# Designing a minibinder against a tautomerase-like protein

Our target is a tautomerase-like protein from Natrialbaceae.

Target sequence: MPLLQFDTTLSLSPDQKEAFADRVTAIYTEEMATTAGHVAVTIREHESAALHLGRAVEGPLCFLDAEIRRGRPFERKRAFALETMAFVGDRFDVPDENMKVVFTEHRGESMMGVDRVGGEWDGSGGGDGANGGE

Starting binder: SDSLEGLTPAQAEAKARARAKRILYHWRDELGSDGFTAGQLASISAQLRIDDAQDVEAARRAQ

A model of the two together, with the target as the first chain:
């Protein structure tokens, strides 16, 4: 049930946006052990004056607010953040200094779609995304 | 320019893994206990050992 919200100064073509969303979805499903059908990605583009990060260097900015169900272990969140930053940085030449990832965690029941309402993540680890998790 | 242009999928993946490893080293070495709990730092160090072992194996296969 994740909602992955990107804010960026990148200017992406429609094809680049599709490839962006596809790759981010693949990273999320692998590292968070879930299925692609429940992953939502938004890409909000801004002129350079609209985004700021104090440590930023010359180059584009890209921020992610990952709205996810609470309870995933640090290692899974770390892997997702690292792989996403590596992808965005390599694909679009975004400096490491110019990226930020934040996880905003919710009770499962606060995340709803037409196909399901999220359940509580039990904290058991490995394989928790099979058949129903986000 | 697109830094992935002309790379095979395997080469692009290796490039991404190298970048992720550099960030992970930076977290351990420059942030340390200011950014992480002792348990999180132990987990980061364990992942770096795995990543380093994988790079040694990849280099051995490439000869």
């Amino acid at each position: 049930m994740p909602l992955l919200q990107f804010d960026t100064t990148l200017s992406l073509s429609p094809d680049q946006k599709e490839a962006f969303a596809d790759r981010v979805t693949a990273i999320y499903t692998e590292e968070m052990a879930t299925t692609a059908g429940h992953v939502a990605v938004t890409i909000r583009e801004h002129e350079s004056a609209a985004l700021h990060l104090g440590r930023a260097v010359e180059g584009p900015l890209c921020f992610l607010d990952a709205e996810i169900r609470r309870g995933r272990p640090f290692e899974r969140k770390r892997a997702f953040a690292l792989e996403t930053m590596a992808f965005v940085g390599d694909r679009f030449d975004v400096p490491d200094e110019n990226m930020k990832v934040v996880f905003t965690e919710h009770r499962g029941e606060s995340m709803m779609g037409v196909d399901r309402v999220g359940g509580e993540w039990d904290g058991s680890g490995g394989g928790d995304g099979a058949n129903g998790g986000e | 320019s697109d830094s992935l242009e002309g790379l095979t999928p395997a080469q692009a993946e290796a490039k991404a893994r190298a970048r992720a490893k550099r960030i992970l080293y930076h977290w351990r070495d420059e942030l340390g206990s200011d950014g992480f709990t002792a348990g999180q730092l132990a987990s980061i160090s364990a992942q770096l050992r795995i990543d380093d072992a994988q790079d040694v194996e990849a280099a051995r296969r490439a000869q």

Every structure and outcome here comes from computation, and none from experiment.

## The second helix and its partners on the first

Trial 1 changes the binder's serine 3 to histidine, isoleucine 44 to aspartate and glutamine 47 to aspartate. Modelled with the target, this variant looks a far weaker binder and finds no reliable pose. In the starting design, Ile44 rests against the target's Phe74 and Arg78, and Ser3 hydrogen-bonds to the backbone of target Asp90. A carboxylate against an aromatic ring is a plausible liability, but any of the three mutations could contribute.

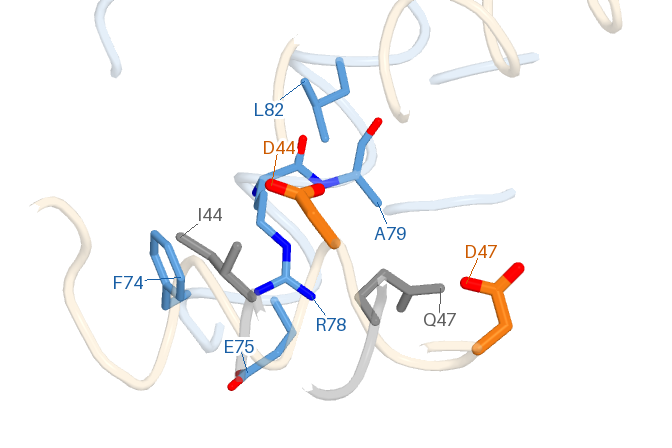
Aspartates 44 and 47, laid onto the earlier pose near target Phe74 and Arg78, with old side chains gray, new ones orange and target residues blue. Here and below, any dashes link polar atoms that lie close in one sampled model; the text counts only contacts that most of the models share.

Trial 2 takes alanine 16 to serine, glutamine 40 to glutamate and alanine 46 to aspartate. The predicted verdict is worse. Binder Ser16 adds a side-chain hydrogen bond to target Asp90, Glu40 still lies on target Phe74, and position 46 has no steady partner. The contacts don't explain the decline, though extra negative charge may be unwelcome.

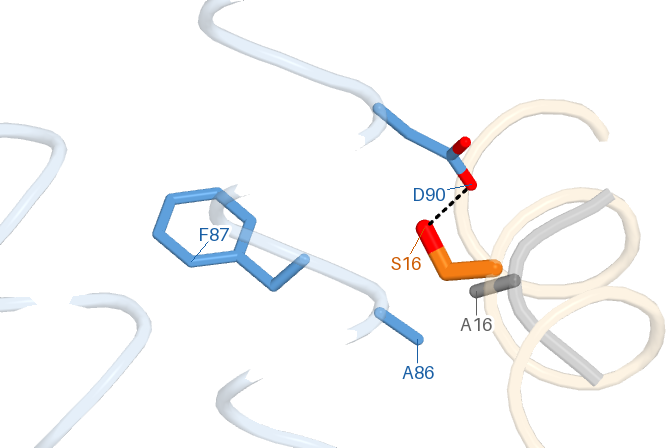
Alanine 16 to serine, beside target Ala86, Phe87 and Asp90.

Trial 3 combines alanine 16 to serine, alanine 20 to lysine and serine 43 to aspartate. Between incumbent and variant, the better predicted binder is the variant. Where binder Ala20 touched only target Leu82, lysine also covers Ala86 and forms a salt bridge with Glu83. Binder Asp43 trades serine's hydrogen bonds for a salt bridge with target Arg78, despite sitting near the like-charged Glu75. Binder Arg22 also pairs with target Asp96. Charge matching probably helps, though no single mutation can claim the credit. All three carry forward.

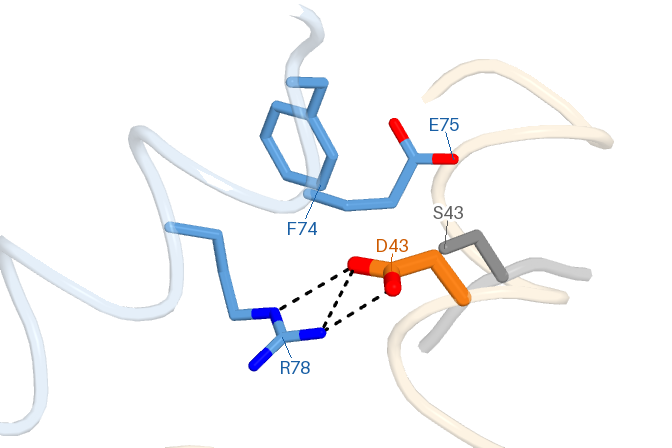
Serine 43 to aspartate, among target Phe74, Glu75 and Arg78.

## The first helix and the N-terminal loop

Trial 4 changes only arginine 19 to lysine, which is predicted to diminish affinity sharply. On the binder's first helix, Arg19 bridges to target Asp90 and Asp96 and hydrogen-bonds to the backbone of Gly89 and Val94. Lysine keeps the salt bridges but loses those backbone bonds. We can infer that charge is not enough: arginine's broad guanidinium group donates hydrogen bonds in directions that lysine's amine cannot cover.

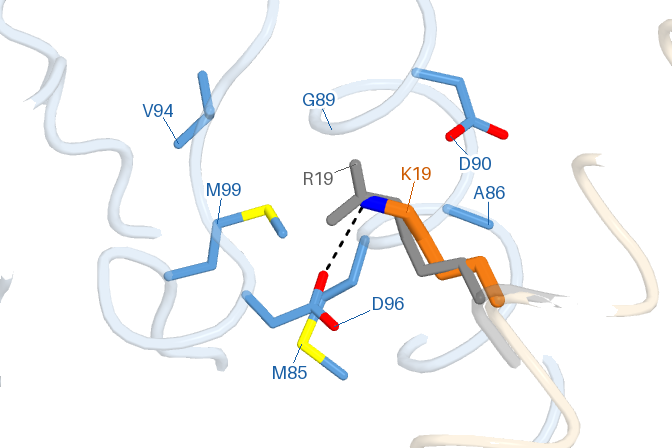
Arginine 19 to lysine, near target Gly89, Asp90, Val94 and Asp96.

Trial 5 brings serine 3 to asparagine, serine 16 to aspartate and glutamine 47 to asparagine. Computed affinity falls far below the incumbent's, with no trustworthy pose. The backbone of binder Ser16 bonds to target Asp90, so aspartate here would put acid beside acid. That is a likely problem, but the other mutations could also disturb contacts with target Arg91 and Arg78.

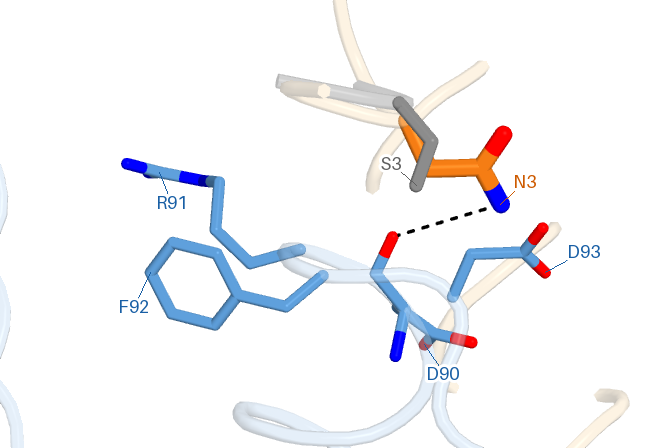
Serine 3 to asparagine, by target Asp90, Arg91 and Asp93.

Trial 6 is leucine 24 to methionine, and the binder is now expected to bind more readily. Both side chains sit against target Leu82, so no new contact explains the gain. Perhaps the unbranched, flexible methionine fits that hydrophobic surface more comfortably. Met24 joins the incumbent.

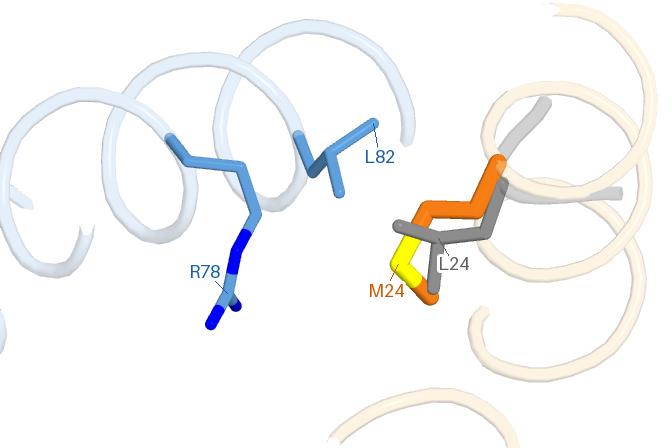
Leucine 24 to methionine, next to target Arg78 and Leu82.

Trial 7 changes lysine 20 to leucine. The modelled variant appears a much weaker binder, without a dependable pose. Leucine cannot reproduce lysine's salt bridge with target Glu83. Yet the starting design docked with alanine here, so the trouble may also lie in putting a larger nonpolar group beside that acid.

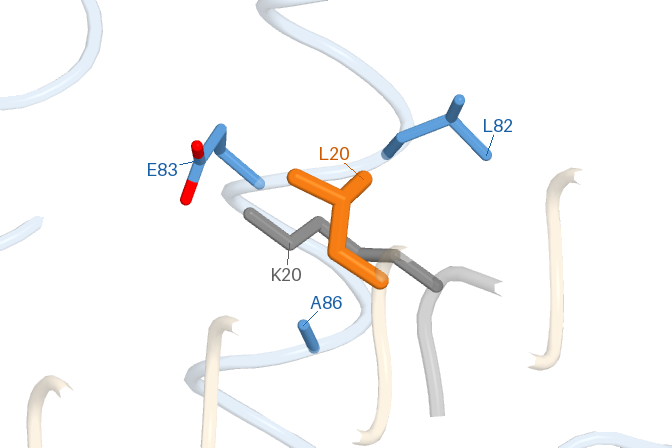
Lysine 20 to leucine, facing target Leu82, Glu83 and Ala86.

Trial 8 takes aspartate 2 to asparagine, alanine 10 to glutamate and glycine 35 to tyrosine. The prediction comes out better. In the binder's N-terminal loop, Asn2 replaces a salt bridge to target Arg91 with a hydrogen bond. Binder Ser1 gains a backbone hydrogen bond to that arginine, while Ser3 loses its bond to the backbone of target Asp90. Positions 10 and 35 make no lasting target contact, but could act through the binder's own fold, so the credit stays unassigned. We keep all three.

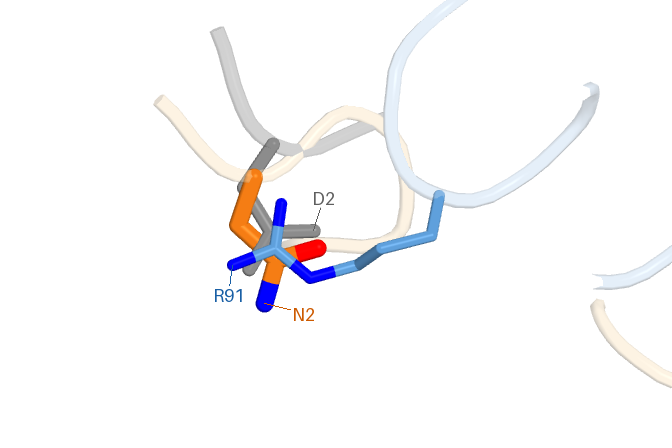
Aspartate 2 to asparagine, beside target Arg91.

Trial 9 changes asparagine 2 to glutamate, serine 3 to glutamate and arginine 19 to isoleucine. Of the two designs, the incumbent is by far the better predicted binder. Neither glutamate holds on to target Arg91, despite the opposite charge. Binder Ile19 leans on target Ala86 and Asp90 but offers none of arginine's polar bonds. A new salt bridge from binder Lys15 to target Asp90 apparently cannot compensate.

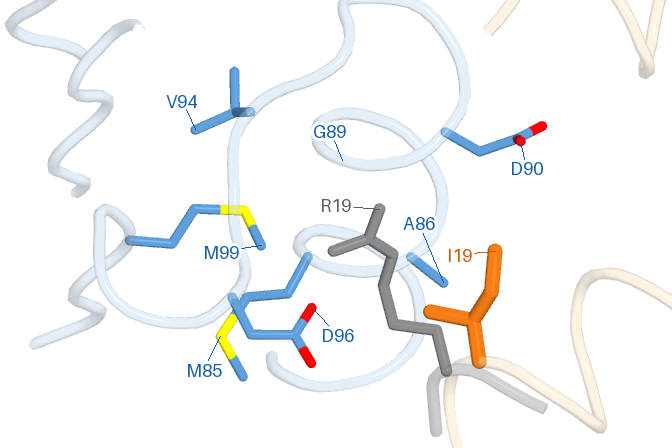
Arginine 19 to isoleucine, near target Ala86, Asp90 and Asp96.

Trial 10 combines serine 1 to lysine, isoleucine 23 to phenylalanine and glutamine 40 to arginine. Together they seem, in the model, to reduce affinity. Binder Phe23 adds contact with target Met85, and Arg40 stays on target Phe74. Binder Lys1 pairs with target Asp93, but the loop gives up its hydrogen bonds to Arg91 and bonds to Asp90 instead. That shift may cost more than the new contacts return.

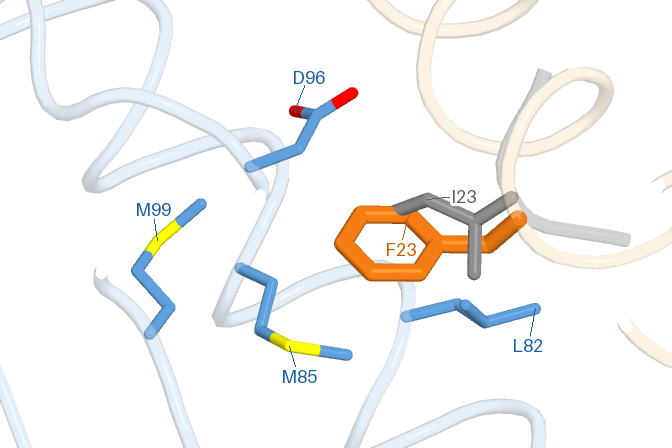
Isoleucine 23 to phenylalanine, against target Leu82, Met85 and Asp96.

Trial 11 tries lysine 20 to methionine. Predicted affinity drops steeply relative to the incumbent, and no convincing pose emerges. Methionine has a long, flexible chain that might lie over target Leu82 and Ala86, but no charge to offer Glu83. Taken with leucine, this suggests that a long side chain here needs a positive tip.

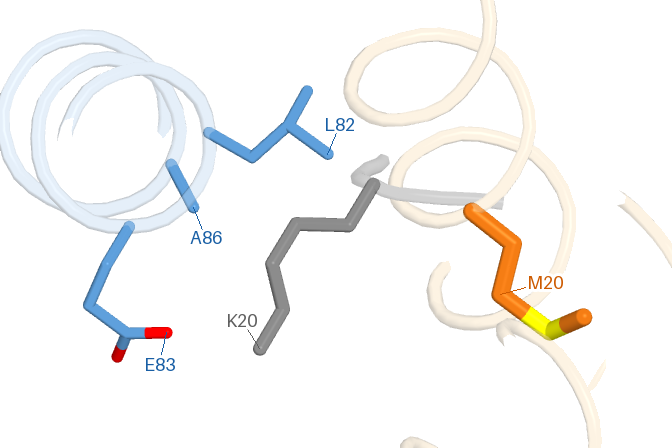
Lysine 20 to methionine, laid onto the earlier pose by target Leu82, Glu83 and Ala86.

Trial 12 takes leucine 4 to alanine, serine 16 to leucine and glutamine 47 to leucine. The binder is now expected to bind far less readily, and its placement is uncertain. Alanine would remove much of binder Leu4's contact with target Asp90 and Arg91. Leucine could crowd position 16, where small residues fit, and at 47 it puts a nonpolar group by target Arg78. We cannot separate these effects.

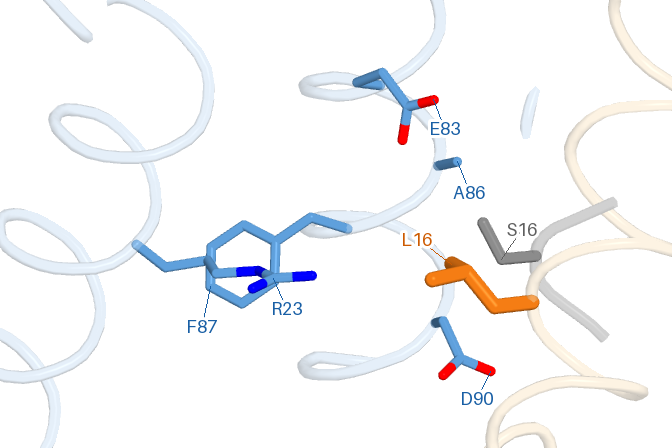
Serine 16 to leucine, near target Ala86, Phe87 and Asp90.

## Along both helices

Trial 13 changes glutamate 13 to alanine. In the modelled complex, the variant looks about as good a binder as the incumbent. Neither residue engages the target steadily, and alanine suits a helix, so little change makes sense. The incumbent keeps Glu13.

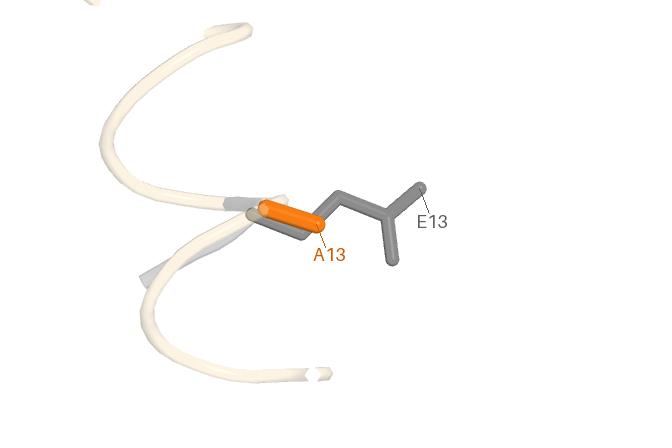
Glutamate 13 to alanine, with no target residue close enough to draw.

Trial 14 brings arginine 19 to glutamine, aspartate 43 to threonine and isoleucine 44 to threonine. The computed result is far worse, with no credible pose. Neutral residues at binder positions 19 and 43 cannot form the salt bridges to target Asp90, Asp96 and Arg78. Threonine 44 also offers target Phe74 less hydrophobic surface. Both ends of the interface are probably weakened at once.

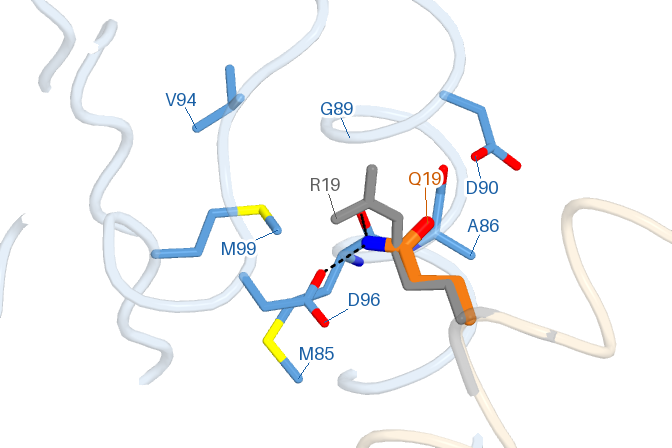
Arginine 19 to glutamine, near target Gly89, Asp90, Val94 and Asp96.

Trial 15 is alanine 38 to proline. Between incumbent and variant, neither is clearly the better predicted binder. Position 38 has no steady target contact either way. It lies at the start of the binder's second helix, where proline is often tolerated. Ala38 stays.

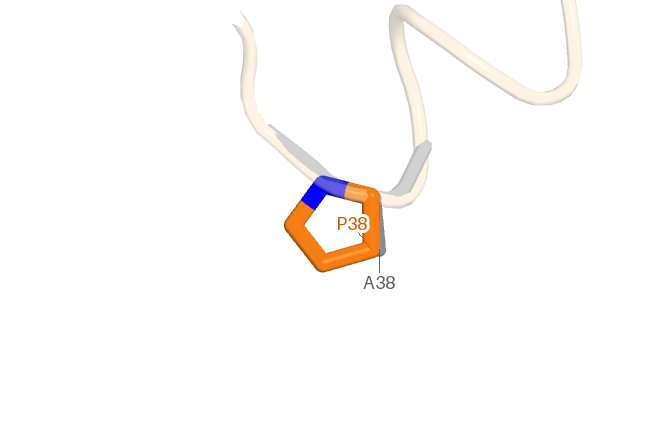
Alanine 38 to proline, with no target residue near enough to show.

Trial 16 returns to arginine 19 to lysine, now on the updated incumbent. It is again predicted to weaken binding greatly. The salt bridges to target Asp90 and Asp96 survive, the bonds to the backbone of Gly89 and Val94 vanish, and the binder's N-terminal loop loses its hydrogen bonds to target Arg91. The repeat strengthens our inference that arginine's geometry matters.

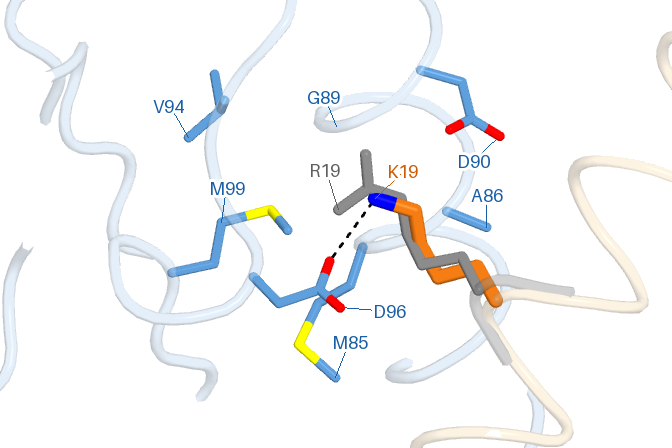
Arginine 19 to lysine, among target Gly89, Asp90, Val94 and Asp96.

Trial 17 combines asparagine 2 to leucine, arginine 19 to methionine and aspartate 43 to serine. Modelled affinity ends up far below the incumbent's. Binder Leu2 only grazes target Arg91 and Phe92, and Ser43 reverts to hydrogen bonds with target Glu75 and Arg78. Binder Met19 lies against target Met85, Ala86, Gly89 and Asp96, but makes no polar bonds. Filling the space seems a poor substitute for arginine's network, though the other mutations may share the blame.

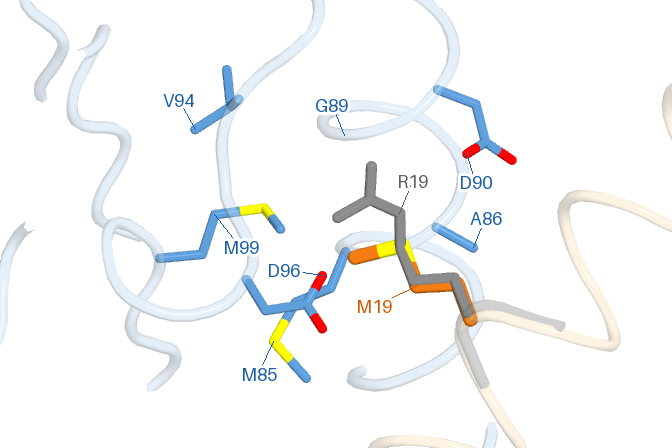
Arginine 19 to methionine, against target Met85, Ala86, Gly89 and Asp96.

## The interface as a whole

The best design is the one from trial 8, which also carries the mutations of trials 3 and 6. It has a confidently modelled interface and is predicted to bind far better than the start.

Final binder: SNSLEGLTPEQAEAKSRARKKRIMYHWRDELGSDYFTAGQLADISAQLRIDDAQDVEAARRAQ

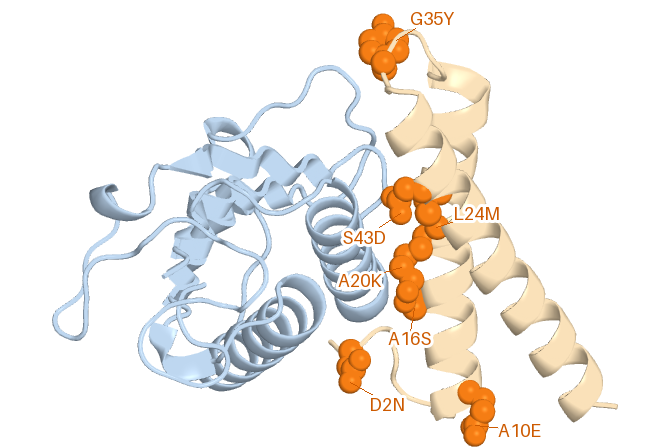
The final complex, with the target pale blue, the binder pale orange and the side chains that differ from the start as orange spheres.

So what does this target want? Above all, the predictions favor arginine at binder position 19, reaching target Asp90, Asp96 and the neighboring backbone. Next to it they favor lysine at 20, paired with target Glu83. Binder Ile23, Met24 and Trp27 cover target Leu82, with methionine preferred to leucine at 24, while Phe36, Gln40 and Ile44 gather around target Phe74.

With less certainty, because these positions changed in groups, they favor aspartate at 43 facing target Arg78, a small residue at 16, and small polar residues followed by Leu4 in the loop along target Arg91. Binder positions 13 and 38 tolerate the changes tried.

The predictions argue against replacing Arg19, even with lysine, and against leucine or methionine at 20. More tentatively, they warn against an acid or a bulky residue at 16, and against a polar residue at 44, where the target's Phe74 appears to want a hydrophobic partner.